# Editing a nanobody against a Stenotrophomonas DUF262 protein

The target, a DUF262 domain-containing protein from Stenotrophomonas (possibly just one domain of it): MSTAAASVPLTNTEAEAIVRPLSTWAYSVDISWAHLARALKNYAADYGLNLDPDYQRGRVWTQQQQVHYLENVFRGLVPAETMVIQWACPHWDDHLYAGELPREMQILDGLQRLTTALRYLDGELRPFGRYVDDFKGTQYDVSVRSRWRFRFGIHAFQTREALLSHYLDLNTGGTPHSEAEIARVRSLLEGAQGRA

The starting binder, a 122-residue nanobody: QVQLVESGGGSVQPGESLRLSCQASGRISDFRTMAWYRQAPGKQRELVARILWFGAKEYGDSAWGRFTISRDNTRNTVYLQMTSLNVEDTAVYYCNGFFVEEGPYLKPLDYWGRGTQVTVSS

Structure prediction before any mutation:
Amino acid sequence: MSTAAASVPLTNTEAEAIVRPLSTWAYSVDISWAHLARALKNYAADYGLNLDPDYQRGRVWTQQQQVHYLENVFRGLVPAETMVIQWACPHWDDHLYAGELPREMQILDGLQRLTTALRYLDGELRPFGRYVDDFKGTQYDVSVRSRWRFRFGIHAFQTREALLSHYLDLNTGGTPHSEAEIARVRSLLEGAQGRA
Amino acid sequence: QVQLVESGGGSVQPGESLRLSCQASGRISDFRTMAWYRQAPGKQRELVARILWFGAKEYGDSAWGRFTISRDNTRNTVYLQMTSLNVEDTAVYYCNGFFVEEGPYLKPLDYWGRGTQVTVSS
Repeated sequence: MSTAAASVPLTNTEAEAIVRPLSTWAYSVDISWAHLARALKNYAADYGLNLDPDYQRGRVWTQQQQVHYLENVFRGLVPAETMVIQWACPHWDDHLYAGELPREMQILDGLQRLTTALRYLDGELRPFGRYVDDFKGTQYDVSVRSRWRFRFGIHAFQTREALLSHYLDLNTGGTPHSEAEIARVRSLLEGAQGRA
Repeated sequence: QVQLVESGGGSVQPGESLRLSCQASGRISDFRTMAWYRQAPGKQRELVARILWFGAKEYGDSAWGRFTISRDNTRNTVYLQMTSLNVEDTAVYYCNGFFVEEGPYLKPLDYWGRGTQVTVSS
């Protein structure tokens, strides 16, 4: 039912119900890769830590994909705003929380980015064919440089519905470039190189 | 010197389950990463599952939804629970552990078991 003569403006409440914006996290902190393992140990001790919640069954990156990610990070091809790890922790601001969610920090987004960084820091991966220790003393030495970091965003969802709704919204947004479009642009580049 | 020994392989029919075990001679909690890989005849070795020291789990495409990796630090054992097995799961399954030494020469030390055969036949 609509009329063309005079639409009634939405209230803020009505507009929000239509838009359904994602909630913002309750807390955020930048964790340099130099301090990543220590930060995770501290969160595990203080809040509990779960990197395998039942909704995290996404595809794992191959080792080649993990290495490629690291190479892109060091080359500056990964936008800083995408280097975020999102968490849910119902007792973050409510020490007396006794609701339906477990009392633990659960990963919501960024598991593959996080495990890739952890594997690199442990020397398991060889971006550019090199171990982490090979870069000591250079500008790419993550043990002393703060340039490479993740932002941890921590949500204090109190219900499983709010948590899962947020998770689904995070994982159904965005459109990656198709393989066909990447191939098309590569062909354009090859043509430009060939005319030189 | 750490040794990794797999057990629990065998022959089963499609749709059945198996649980593989990997026993370590050292403390398994000293490994930052433990994993199961598999290799079928004529194919490249592929990741089945990985578990990191914070308990993060990663599954290869072939294992997704059917297999579960876990570790028990008190028994020094990593498990692979396999369900809904099919003939394409026939392979030698290898336990892999990644130990990180601290020091001025951070070199990765990974250890491999000798493998355990899993055969799924109709």

The site spans target helices, including K41, T115, R119, D122 and D133, and loops, including L51, V60, E124 and K136. Numbering runs sequentially along each chain, without an antibody scheme.

All structures and binding outcomes here come from computation, and none has been measured. Each step edits the nanobody and is compared with the parent sequence, the best design up to that point.

## Step 1: L52->F

Binder L52, in CDR2, rests against target T115. Does L52->F raise, lower or preserve predicted binding?

It lowers it. The ring reaches target R119 as well as T115, but binder T33 loses its hydrogen bond to target E124, and binder R50 slips off R119. The extra bulk may disturb nearby contacts.

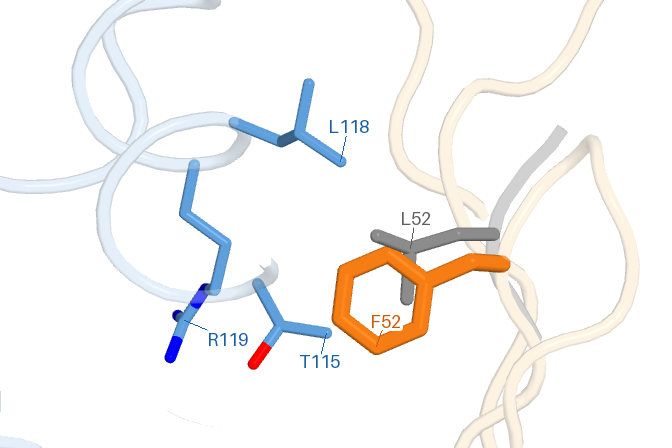
L52->F beside target T115, L118 and R119, with the old side chain gray, the new one orange and target residues blue. These views use one predicted model apiece and draw its polar contacts as dashes; the text counts only contacts that most of the models share.

## Step 2: R32->K/F98->L/P108->A

In CDR1, R32 forms a salt bridge with target D122. In CDR3, F98 lies against target E124, and P108 against target G123 and Y131. How does predicted affinity change with R32->K/F98->L/P108->A?

It falls sharply, and no reliable bound arrangement emerges. Smaller side chains may leave this patch poorly covered, though no single edit can be blamed.

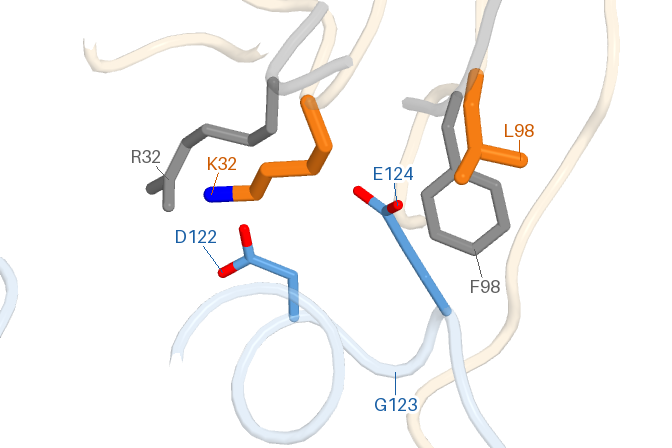
R32->K and F98->L with target D122, G123 and E124.

## Step 3: L106->K

The backbone of CDR3 residue L106 hydrogen-bonds to target D133. Does L106->K improve or worsen modelled binding?

It improves it, and the edit joins the parent sequence. The lysine makes no lasting contact with the target, so the contacts do not explain the gain.

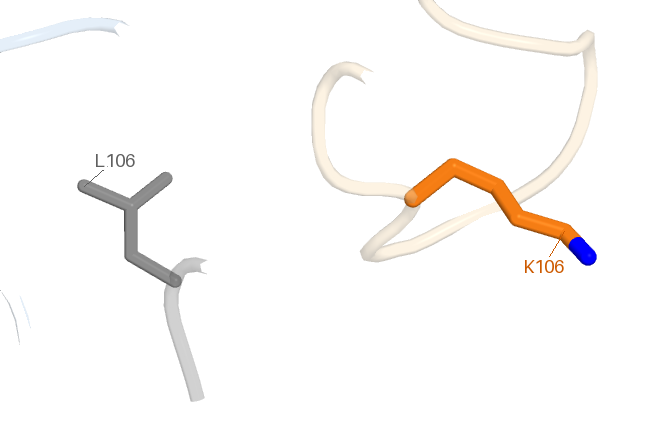
L106->K, with the old binder overlaid on the new pose and no target residue near enough to draw.

## Step 4: L109->F

L109, in CDR3, has no persistent contact with the target. Is the L109->F version a better predicted binder than the parent sequence?

No, they are on par, and the parent stays. Phenylalanine also remains clear of the target, which probably explains why its size matters little.

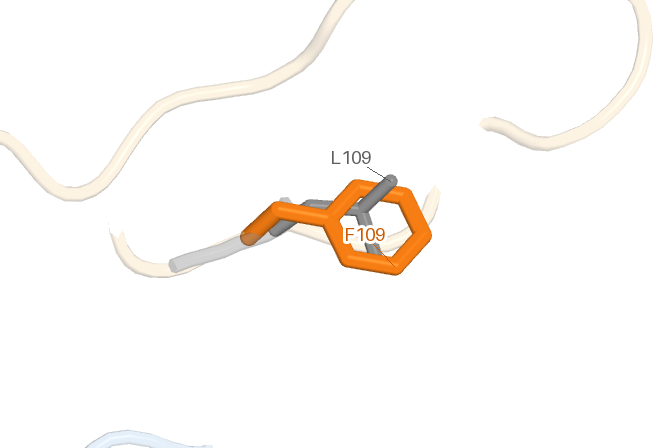
L109->F, with no target residue close enough to show.

## Step 5: R32->G

Binder R32 pairs with the negative charge of target D122. Does R32->G raise, lower or preserve predicted binding?

It roughly preserves it, and the edit is not kept. The salt bridge disappears and the nanobody shifts, letting binder T33 hydrogen-bond to target R119 and, through its own backbone, to target E124. These bonds may offset the loss.

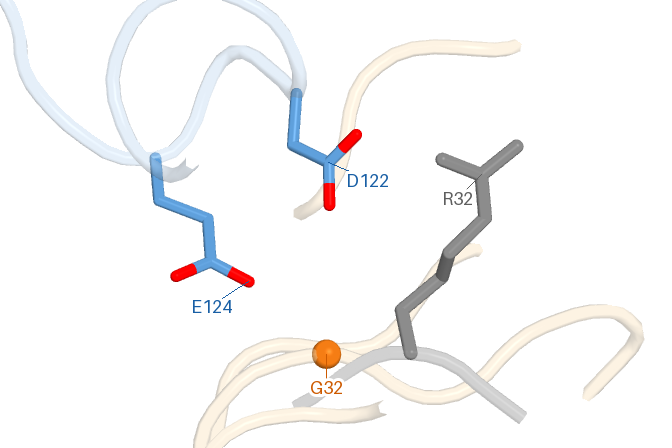
R32->G with target D122 and E124.

## Step 6: L52->N/F54->Y/K107->R

In CDR2, L52 touches target T115 and R119, while F54 sits among target L40, K41, L49 and L51. In CDR3, K107 forms a salt bridge with target D133. What happens to predicted affinity with L52->N/F54->Y/K107->R?

It drops steeply, leaving no dependable model of the complex. Adding an amide and a hydroxyl near a leucine-rich surface could be costly, but the three effects cannot be separated.

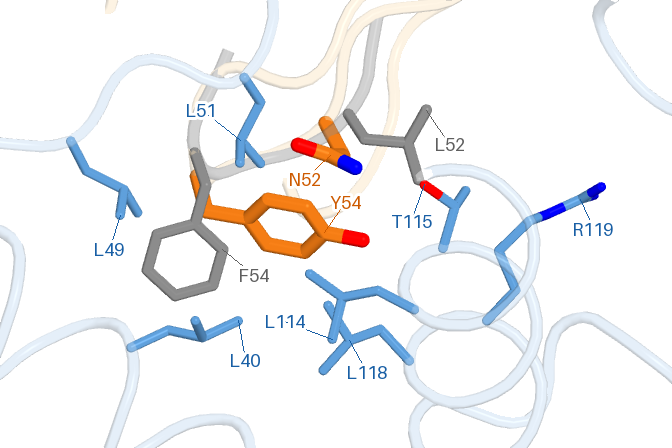
F54->Y and L52->N amid target L40, L49, L51, T115, L118 and R119.

## Step 7: T33->V

T33, in CDR1, rests on target E124 and hydrogen-bonds to it. Does T33->V improve or worsen modelled binding?

It worsens it greatly. Valine only grazes E124. It has nearly the shape of threonine, with a methyl in place of the hydroxyl, so the missing hydrogen bond is the likely cause.

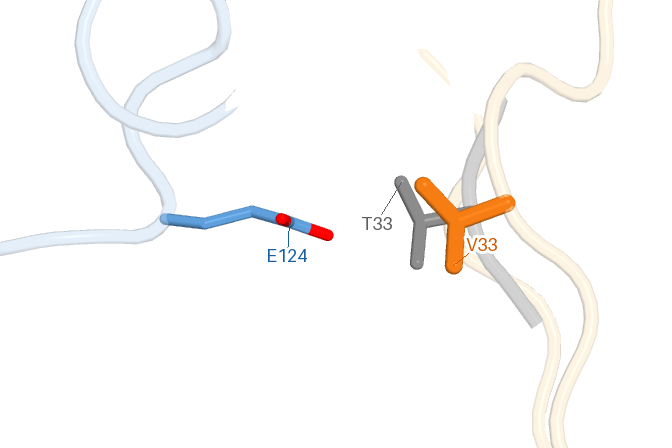
T33->V beside target E124.

## Step 8: T33->I

The parent still has T33 bonded to target E124. Is the T33->I version a better predicted binder?

No, it is far poorer, with no trustworthy placement on the target. Isoleucine also lacks a hydroxyl, and presumably brings unwelcome nonpolar bulk toward the charged glutamate.

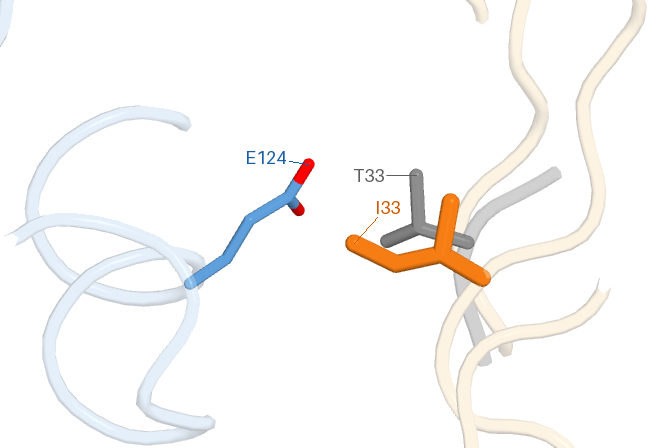
T33->I beside target E124.

## Step 9: R50->Y

R50, in CDR2, lies against target R119 although both are positive. Does R50->Y raise, lower or preserve predicted binding?

It lowers it greatly, and no convincing complex forms. Removing a like-charge pairing is evidently not enough. A rigid ring may fit badly where arginine can bend, but the contacts leave the cause open.

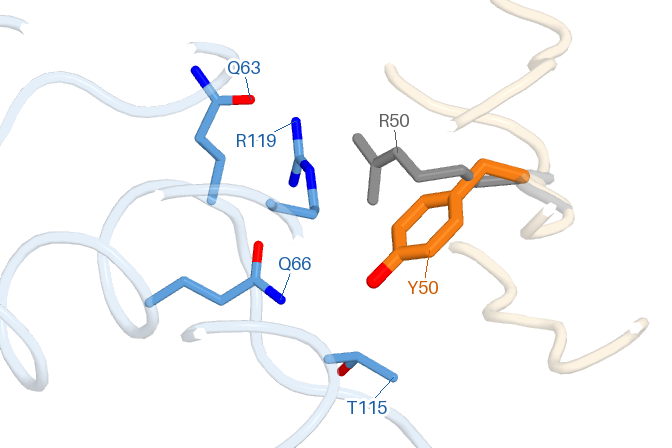
R50->Y, overlaid on the parent's pose, with target Q63, Q66, T115 and R119.

## Step 10: P104->E

P104, in CDR3, makes no regular contact with the target. How does predicted affinity respond to P104->E?

It rises, and the edit is carried forward. The glutamate only brushes target K136, but binder V100 now meets target D122, and binder Y105 and the K106 backbone engage target D133. Losing the rigid proline may let the loop settle, perhaps helped by attraction to K136.

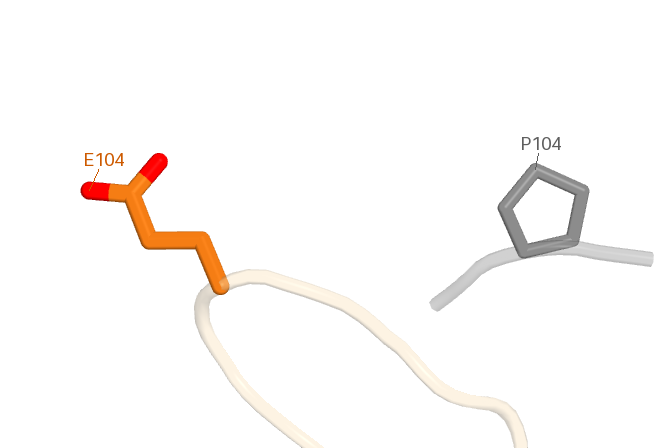
P104->E, with the old binder overlaid on the new pose and no target residue within drawing range.

## Step 11: L52->F

In the present parent, binder L52 contacts both target T115 and R119. Does L52->F improve or worsen modelled binding here?

It worsens it again. The ring has the same partners as leucine. Binder F54 gains contacts with target A44 and L51, but framework residue W64 loses its hydrogen bond to the backbone of target R57. Once more, the bulk seems to trade one contact for another.

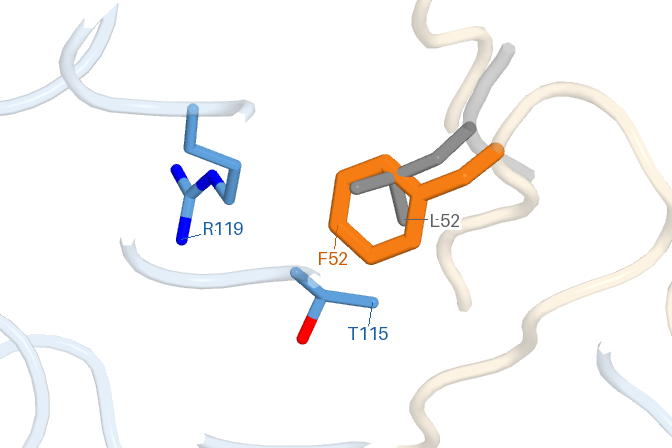
L52->F with target T115 and R119.

## Step 12: T33->S

Binder T33 both touches and hydrogen-bonds to target E124. Is the T33->S version a better predicted binder than the parent sequence?

No, it is poorer, though the drop is smaller than with valine or isoleucine. Serine keeps a hydroxyl yet scarcely reaches E124. Threonine's methyl probably helps hold the hydroxyl in position, so both groups appear to matter.

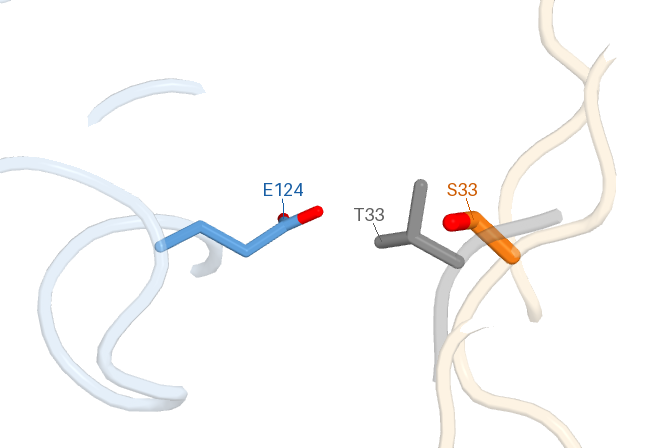
T33->S beside target E124.

## Step 13: E58->I

E58, in CDR2, leans on target V60 and hydrogen-bonds to target T115. Does E58->I raise, lower or preserve predicted binding?

It lowers it severely, and the binder finds no settled position. Isoleucine might suit V60, but it cannot replace the hydrogen bond or offer a negative charge near target R119, which may account for the fall.

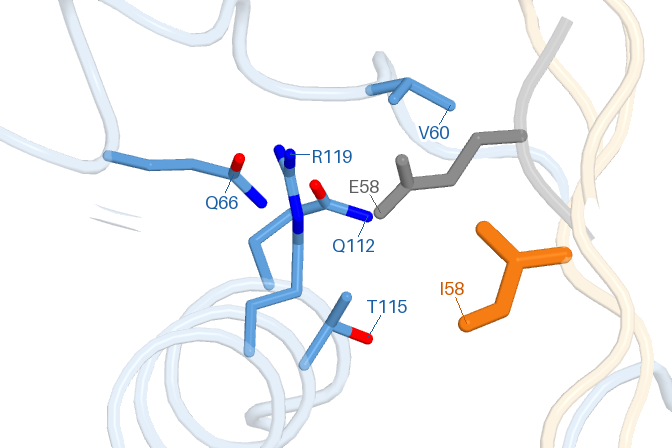
E58->I with target V60, Q66, Q112, T115 and R119.

## Step 14: Y105->I

Y105, in CDR3, lies against target D133 and D134 and hydrogen-bonds to the latter. What does Y105->I do to predicted affinity?

It holds about steady, and the parent keeps tyrosine. Isoleucine makes no sustained contact, suggesting that the tyrosine's interactions contribute little here.

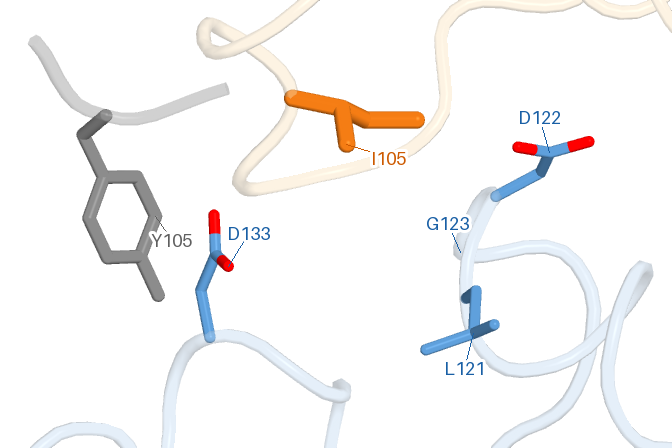
Y105->I, with the old binder overlaid on the new pose, near target L121, D122, G123 and D133.

## Step 15: L52->T/W53->I/E58->Q

Within CDR2, L52 touches target T115 and R119, W53 touches target A37, and E58 meets target V60 and T115. Does L52->T/W53->I/E58->Q improve or worsen modelled binding?

It worsens it markedly, with no credible docking. Two side chains shrink and a charge disappears. The result fits a need for glutamate at 58 but does not isolate it.

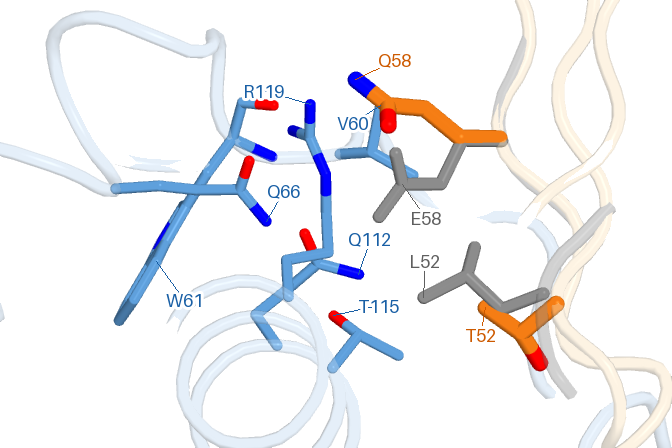
E58->Q and L52->T, overlaid on the parent's pose, with target V60, Q66, T115 and R119.

## Step 16: R32->K/L52->F/P108->K

Binder R32 forms a salt bridge with target D122, L52 contacts target T115 and R119, and P108 rests on target Y131. Is the R32->K/L52->F/P108->K version a better predicted binder than the parent sequence?

Yes, and all three edits are adopted. K32 keeps the salt bridge, F52 keeps leucine's partners, and K108 touches target G123 as well as Y131. Binder W53 gains a hydrogen bond to D122, while binder F54 leaves target L40 for T115 and L118. Since L52->F alone was twice unfavorable, its effect seems to depend on its companions, and the credit belongs to the combination.

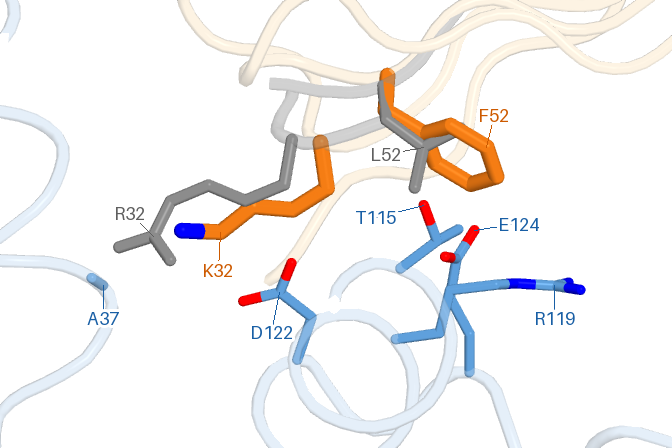
L52->F and R32->K with target A37, T115, R119, D122 and E124.

## Step 17: K106->L

Binder K106 now hydrogen-bonds to target D133 through its backbone. Does K106->L raise, lower or preserve predicted binding?

It raises it, and the edit is kept. Leucine retains the backbone bond and nestles against target D122 and D133, while binder Y105 reaches target K136. This reverses step 3, perhaps because the intervening CDR3 edits position leucine to fit better.

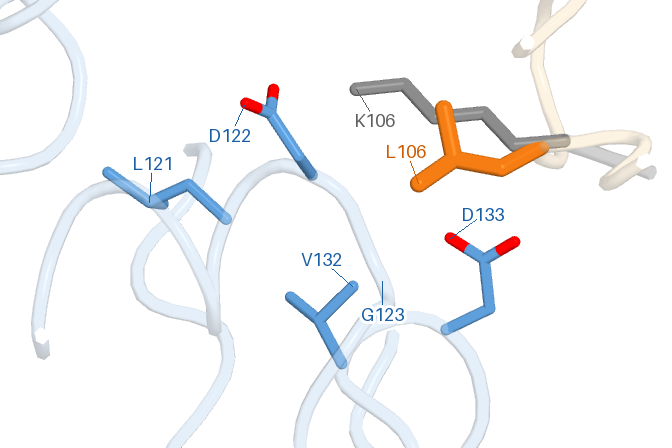
K106->L with target L121, D122, G123, V132 and D133.

## The resulting design and what the target wants

The best design overall carries R32->K/L52->F/P104->E/P108->K and is predicted to bind far better than the start, with a confidently modelled interface: QVQLVESGGGSVQPGESLRLSCQASGRISDFKTMAWYRQAPGKQRELVARIFWFGAKEYGDSAWGRFTISRDNTRNTVYLQMTSLNVEDTAVYYCNGFFVEEGEYLKKLDYWGRGTQVTVSS

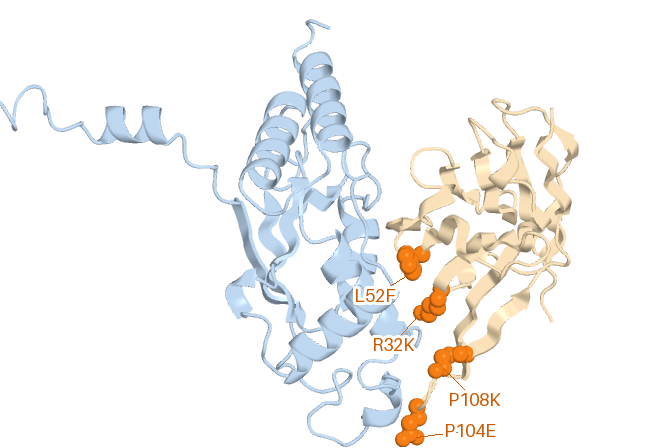
The final complex, with the target pale blue, the binder pale orange and side chains that differ from the start as orange spheres.

The predictions favor threonine at binder position 33, hydrogen-bonded to target E124, and glutamate at 58, which ends up bonded to target Q66 and salt-bridged to R119. They also favor keeping R50, despite its charge. A positive residue at 32 pairs with target D122 but appears dispensable.

The favored CDR2 presents large hydrophobic side chains at 52, 53 and 54 to target A37, K41, L51, T115, L118 and R119, with phenylalanine at 52 favored only alongside K32 and K108. In CDR3, the models prefer glutamate at 104, near target K136, and in the final context leucine at 106, against target D122 and D133. Positions 105 and 109 tolerate the swaps tried.

The predictions argue against nonpolar replacements at 33 or 58, serine at 33 and tyrosine at 50. They also disfavor the combined edits that shrink F98 and P108, or that shrink or add polar groups to the hydrophobic stretch of CDR2.